# Mutating a nanobody against an Enterobacterales carrier domain

The starting design is a 120-residue nanobody that sits against a mostly helical patch of its target, a carrier domain-containing protein from Enterobacterales. All three of its binding loops, CDR1 to CDR3, reach the surface.

Target sequence: MLNQEKIKYGVLNKVSELITVDVVDIDIKSNFDEVGLDSLSLAMLFIELEMLFGFDPLGEGNSLLSDIHCISDIIDIFTKNEESLLLG

Starting nanobody: EVQLVESGGGLVQAGGSLRLSCAASGFTFPIKFMDWYRQAPGKQRVVVASIDIDGNPIYSNSVKGRFTISRDNAKNTVYLQMNSLKPEDTAVYYCAASVPAGGRGLEEYWGQGTQVTVSS

Here is the predicted structure of the unmutated complex.
Amino acid sequence: MLNQEKIKYGVLNKVSELITVDVVDIDIKSNFDEVGLDSLSLAMLFIELEMLFGFDPLGEGNSLLSDIHCISDIIDIFTKNEESLLLG
Amino acid sequence: EVQLVESGGGLVQAGGSLRLSCAASGFTFPIKFMDWYRQAPGKQRVVVASIDIDGNPIYSNSVKGRFTISRDNAKNTVYLQMNSLKPEDTAVYYCAASVPAGGRGLEEYWGQGTQVTVSS
């Protein structure tokens, strides 16, 4: 099981690559448009995160894309759905 | 057979440095994460540093600026350069590797650990 710190920084590193902003400058609570993530870059982000973590948290059926508004939400759904994989 | 073998632990005075190595062998899939954890006496095992397959590191707040993680994907080896060591860094240090689990998610493999002792 991945710990939450690894998930958080794995997400932040991929966001940093996509928007060309240092990890320390990324506000995980800001809405996606405020940090420079549009629908295309978000789709690319989820592809990269699935490749990194080995699962798609939206494909688990426990989370909806419409419930995701900031990077912190992404970290939470990967954490929650990874735990669900290990229990099921 | 999958193996993770740590080396480089030992006794060092406060302010000193050590370099840990962990060689991974027997893995058939690319290792997505290589990590260092530590477990101090009477405490839970906690992450110290992690590095993904692309070489992006993460550090716990307690070691940021003092420790540097790196990996050599050709050798499947992860390193931890530990500088400015403090007595509170005393712990057994464990190497871990995360690989695809065959279905979904990742599976974690662990080394046996190497003792690091920092004397005041």

Residues are numbered sequentially along each chain, without an antibody numbering scheme. The binder's F33 and L106 lie against a hydrophobic patch formed by target L2, L52 and F53. Beside it, target K6 pairs with binder D35 and E108. CDR2 extends toward target N13 and K14, while CDR3 reaches target G54 and E60.

All structures and effects on binding described here are inferred by computation; none is an experimental observation. Each mutant is built from, and compared with, the best design so far, called the working design.

## CDR1 and the surroundings of target K6

What does F33Y do to a binder ring that rests against target L2, K6, L52 and F53? The mutation is predicted to weaken binding. The mutant cannot be placed reliably on the target, so its contacts are unknown. One possibility is that the added hydroxyl finds no polar partner in this version of the interface.

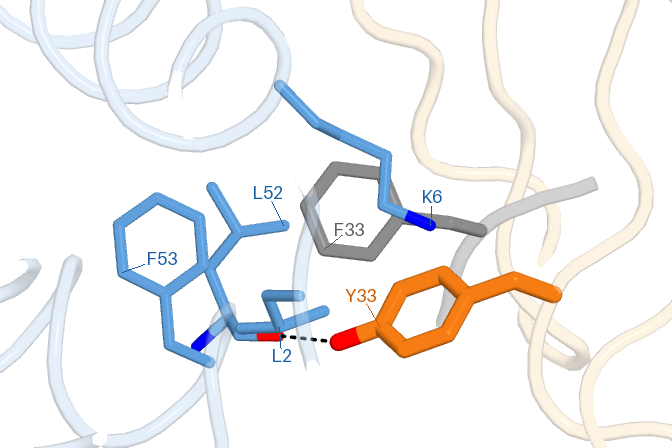
F33Y, with the old side chain in gray, the new one in orange, and target L2, K6, L52 and F53 in blue. The close-ups each come from a single predicted structure, whose polar contacts are dashed; only those that persist from model to model count as bonds in the text.

Binder F29 has no consistent contact with the target, so what follows from F29S? It is computed to be unfavorable, and no dependable complex emerges. Contacts do not explain this result. An aromatic residue here often packs into the nanobody itself, so serine may leave CDR1 less well supported.

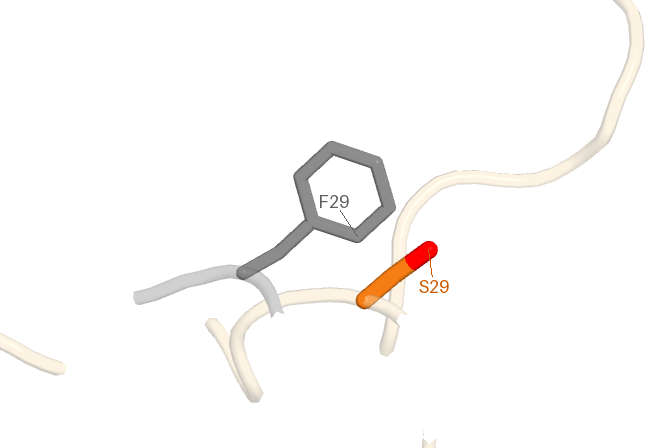
F29S, with no target residue near enough to be drawn.

Binder D35 forms a salt bridge with target K6, and binder G105 makes a backbone hydrogen bond to the backbone of target G54. How does D35W/G105L fare? It is predicted to weaken binding greatly, leaving the binding geometry uncertain. Tryptophan replaces a charged partner with a bulky ring, while leucine may restrict a backbone shape that glycine allows. Either mutation could be responsible.

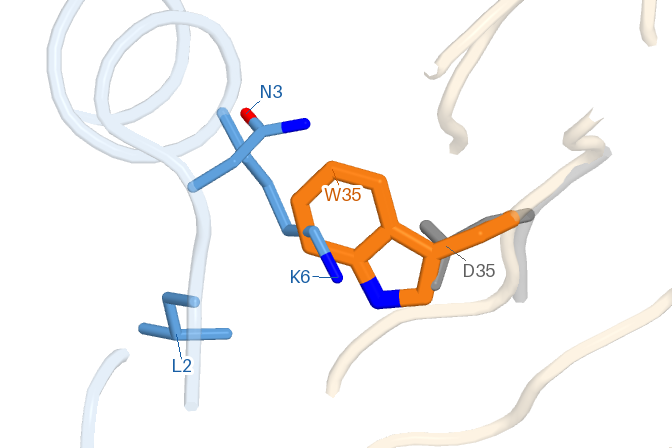
D35W overlaid on the working design's pose, near target L2, N3 and K6.

Binder E108 also forms a salt bridge with target K6. What happens with E108L? This mutant is computed to be strongly unfavorable and has no trustworthy bound structure. Leucine can neither balance a positive charge nor accept a hydrogen bond through its side chain, which probably makes it a poor neighbor for the lysine's tip.

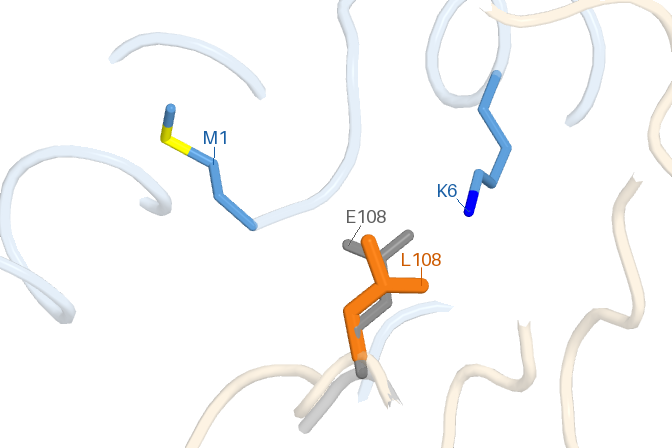
E108L overlaid on the working design's pose, with target M1 and K6.

What about S50D, which puts an acid where the binder's serine lies against target K6? A large weakening of binding is predicted, with no clear placement of the nanobody. Opposite charges attract, but a carboxylate is costly to remove from water unless its partners are well positioned. This one may also sit too near binder D35.

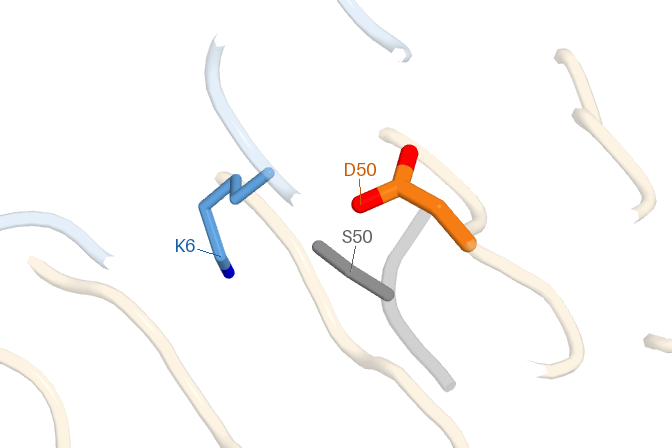
S50D beside target K6.

## Polar contacts of CDR3 and CDR2

Binder R104 makes a salt bridge to target E60 and leans on target L85. What is the effect of R104H? It is computed to be highly unfavorable, and the histidine's contacts cannot be assigned. Shorter and usually neutral, histidine may fail to reproduce the arginine's reach and charge in this design, or may alter the shape of the loop.

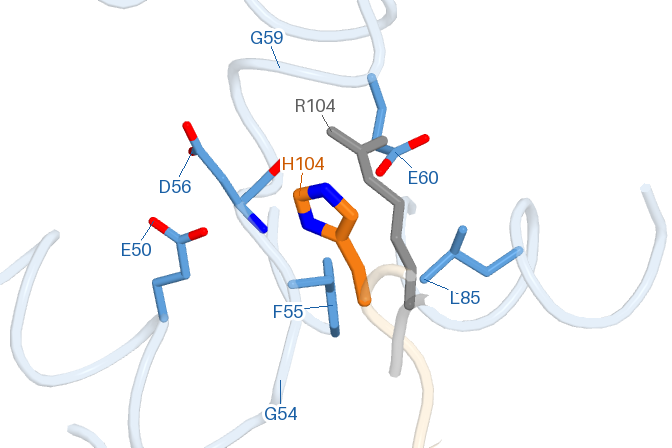
R104H overlaid on the working design's pose, among target residues including E50, D56, E60 and L85.

How does the interface respond to N56T, at a binder residue that touches target N13? Binding is predicted to weaken. Without a reliable model of the complex, the reason is tentative: threonine branches close to the backbone and lacks the amide, so it may suit either the loop or the neighboring target surface less well.

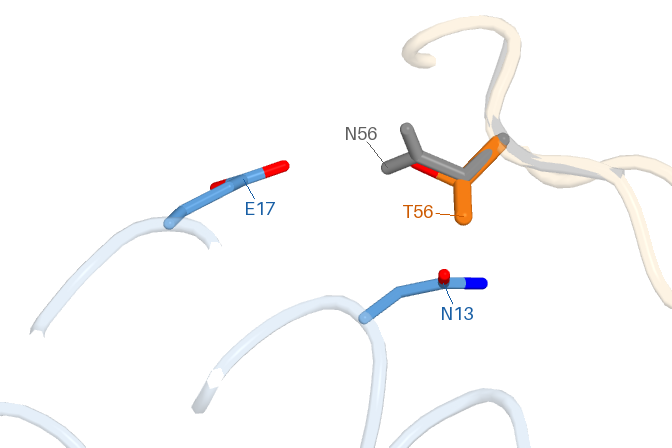
N56T overlaid on the working design's pose, with target N13 and E17.

Binder D54 forms a salt bridge with target K14 but also lies near the like charge of target E17. Which way does D54N tip the balance? It is predicted to weaken binding sharply, and the bound arrangement is unresolved. Since asparagine keeps roughly the same shape without the charge, the attraction to K14 seems to outweigh any repulsion from E17.

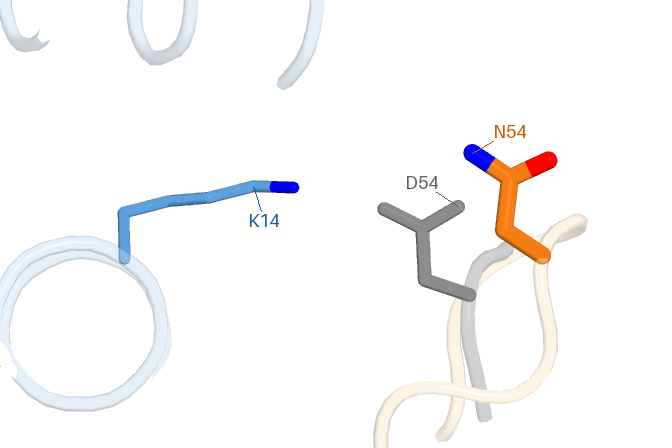
D54N beside target K14.

## The hydrophobic patch around target L52

The working design is still the starting sequence, whose K32 donates a hydrogen bond to the backbone of target M51. What does K32Q do? It is predicted to strengthen binding greatly, and this mutant becomes the working design.

Binder Q32 now lies against target L52. A neutral amide is plausibly easier to accommodate beside a hydrophobic patch than a charged amine. Elsewhere, the salt bridges from binder R104 to target E60 and from binder E108 to target K6 disappear. They are evidently dispensable in this design, so the earlier results at those positions may reflect more than lost charge pairs.

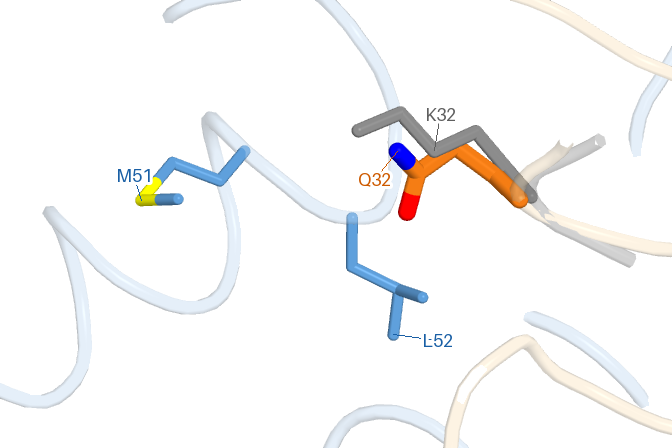
K32Q with target M51 and L52.

With Q32 in place, binder S50 only grazes target K6, while binder L106 rests on target L2 and F53. What comes of S50D/L106G? The pair is computed to be very unfavorable and gives no credible docking arrangement. Glycine removes a hydrophobic side chain and probably loosens CDR3. However, S50D is already unfavorable alone in the starting design, so the loss cannot be pinned on L106G.

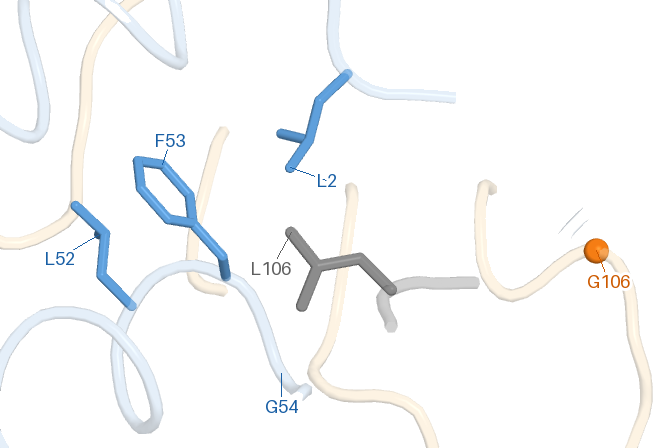
L106G overlaid on the working design's pose, with target L2, L52, F53 and G54.

Binder F33 and L106 both contact target L2 and F53, with F33 also reaching target K6 and L52. How does F33D/L106Y compare? It is predicted to weaken binding substantially, and where the mutant would sit is unclear. Aspartate brings a charge to a largely nonpolar surface, and tyrosine may be too large for the space leucine fills. Their separate effects are unknown.

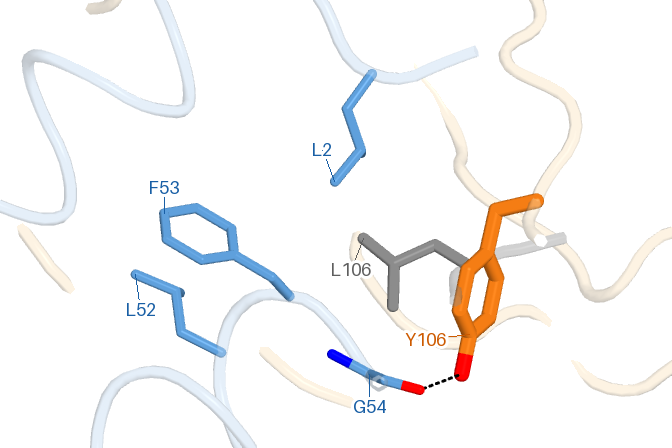
L106Y with target L2, L52, F53 and G54.

## The target's N-terminal end

Binder S98 makes only glancing contact with target K6, and binder F33 still lies on target L2, K6, L52 and F53. What is the result of F33Y/S98E? The combination is computed to be favorable, and both mutations join K32Q in the working design.

Binder Y33 keeps the ring's contacts except the one with target L2. Binder E98 forms a salt bridge with target K6, lies against target M1 and hydrogen-bonds to its backbone. Binder E108 gains similar contacts with M1, while binder I58 loses touch with target Y9. Glutamate's reach and charge offer a likely explanation, especially as F33Y alone is unfavorable in the starting design. Still, S98E is never tested alone, and the mutations may depend on each other.

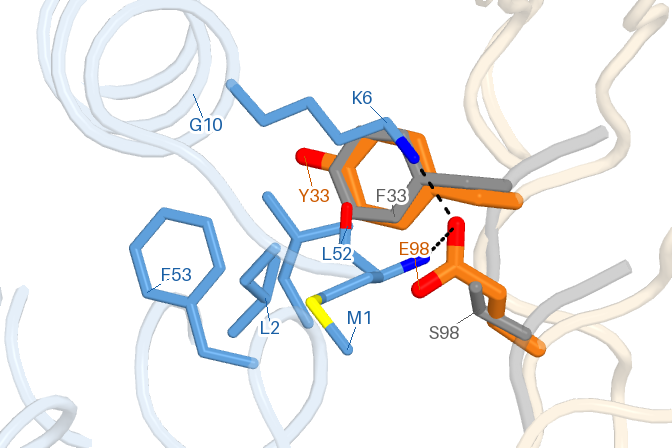
F33Y/S98E with target M1, L2, K6, G10, L52 and F53.

What happens when E98M replaces the binder glutamate that engages target M1 and K6? Binding is predicted to weaken markedly, and no well-defined complex results. Methionine has a similar length but no carboxylate, which suggests that glutamate contributes through charge and hydrogen bonding more than by filling space.

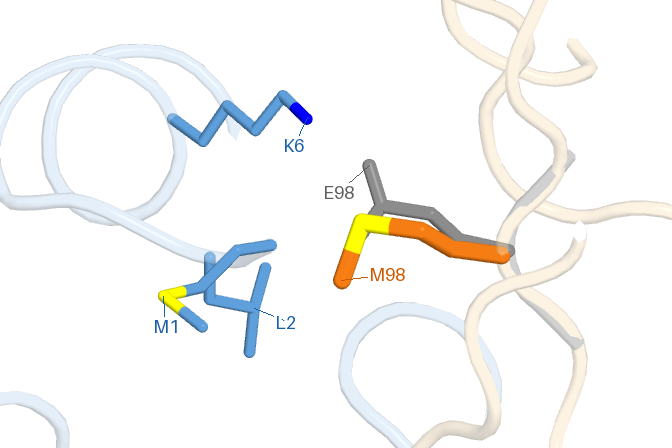
E98M overlaid on the working design's pose, with target M1, L2 and K6.

## CDR2 together with the hydrophobic patch

Binder Y33 contacts target K6, L52 and F53, while binder D52 just brushes target N13 and L52. How does Y33F/D52E turn out? It is computed to be unfavorable, so the working design stays as it is.

Binder F33 regains target L2, E52 hydrogen-bonds to target N13, and binder I58 trades target E5 for Y9. These contacts do not account for the loss. The longer acid might carry a cost in strain or lost hydration, or the tyrosine hydroxyl might be missed. A new hydrogen bond does not guarantee a better design.

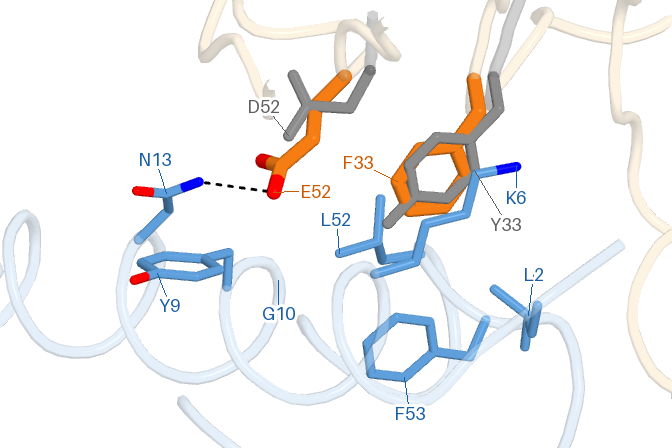
Y33F/D52E among target residues including L2, K6, Y9, N13, L52 and F53.

Binder D54 still pairs with target K14 near target E17, and binder L106 still covers target L2 and F53. What does D54L/L106I bring? It is predicted to weaken binding severely, with too uncertain a structure to read contacts from. As with D54N, the charge facing K14 is gone, which could be enough to explain the result. Whether isoleucine's different branching adds to the loss remains open.

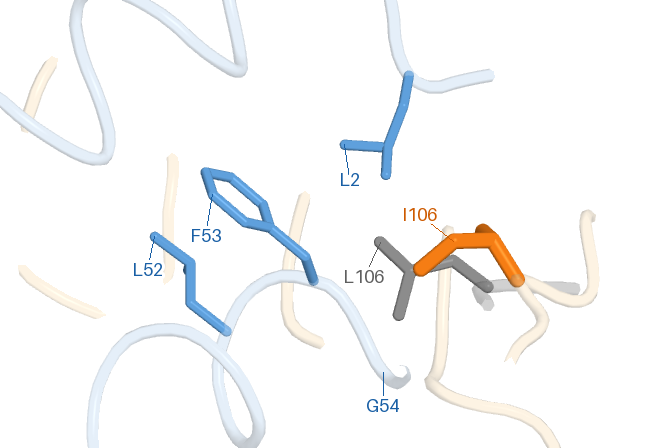
L106I overlaid on the working design's pose, with target L2, L52, F53 and G54.

Binder I58 sits against target E5 and K6, and binder Y33 against target K6, L52 and F53. What is the effect of Y33F/I58L? Predicted binding is essentially unchanged, and the mutations are not carried forward. Both residues keep those contacts, with F33 adding target L2 and L58 adding target Y9. These conservative swaps may each be neutral, or their effects may cancel.

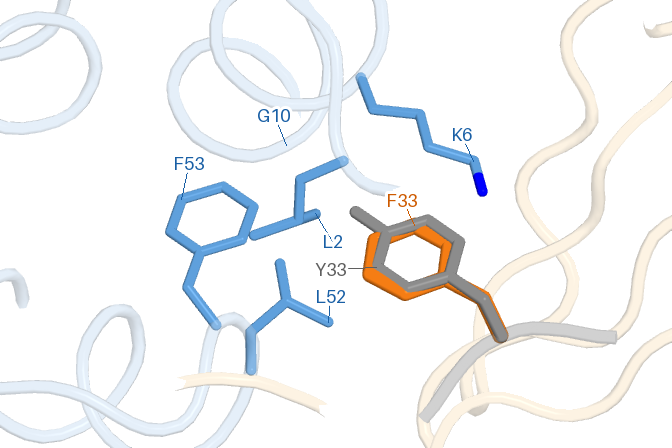
Y33F with target L2, K6, G10, L52 and F53.

## The whole interface

The best design overall is K32Q/F33Y/S98E. Together these mutations are predicted to strengthen binding greatly over the start, and the interface is modelled with confidence.

Final nanobody: EVQLVESGGGLVQAGGSLRLSCAASGFTFPIQYMDWYRQAPGKQRVVVASIDIDGNPIYSNSVKGRFTISRDNAKNTVYLQMNSLKPEDTAVYYCAAEVPAGGRGLEEYWGQGTQVTVSS

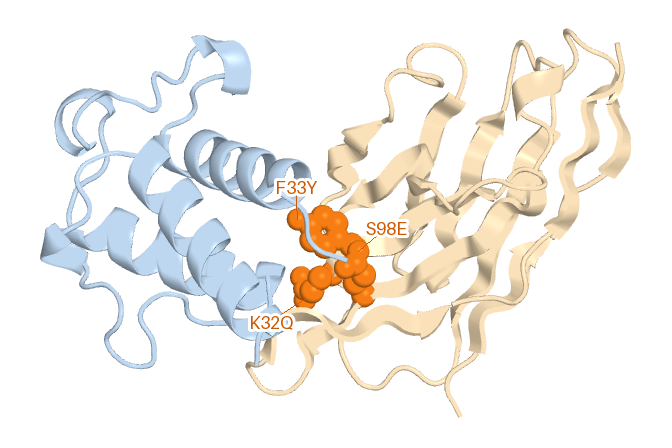
The final complex, with the target in pale blue, the binder in pale orange and the side chains that differ from the start as orange spheres.

The predictions favor a binder that covers the target's L2, L52 and F53 patch with uncharged side chains: an aromatic ring at binder position 33, leucine at 106 and glutamine in preference to lysine at 32. The choice between phenylalanine and tyrosine at 33 appears to depend on the surrounding residues, and position 106 is only ever varied alongside another.

Around that patch, they favor well-placed acids. Binder D35 and E98 meet target K6, binder E98 and E108 engage the backbone of target M1, and binder D54 pairs with target K14. Binder G105 supplies a backbone hydrogen bond to target G54, binder N56 rests on target N13, and an aliphatic side chain at binder position 58 lies over target E5 and K6.

The predictions argue against neutralizing the binder's acids at 54, 98 or 108, adding an aspartate at 50, or putting threonine at 56. Mutants with bulk at 35 and 105, or a charge at 33, also fare poorly, though that evidence comes from paired mutations. Finally, they favor keeping binder F29 and R104, since a residue with no clear contact in the final interface may still help a loop hold its shape.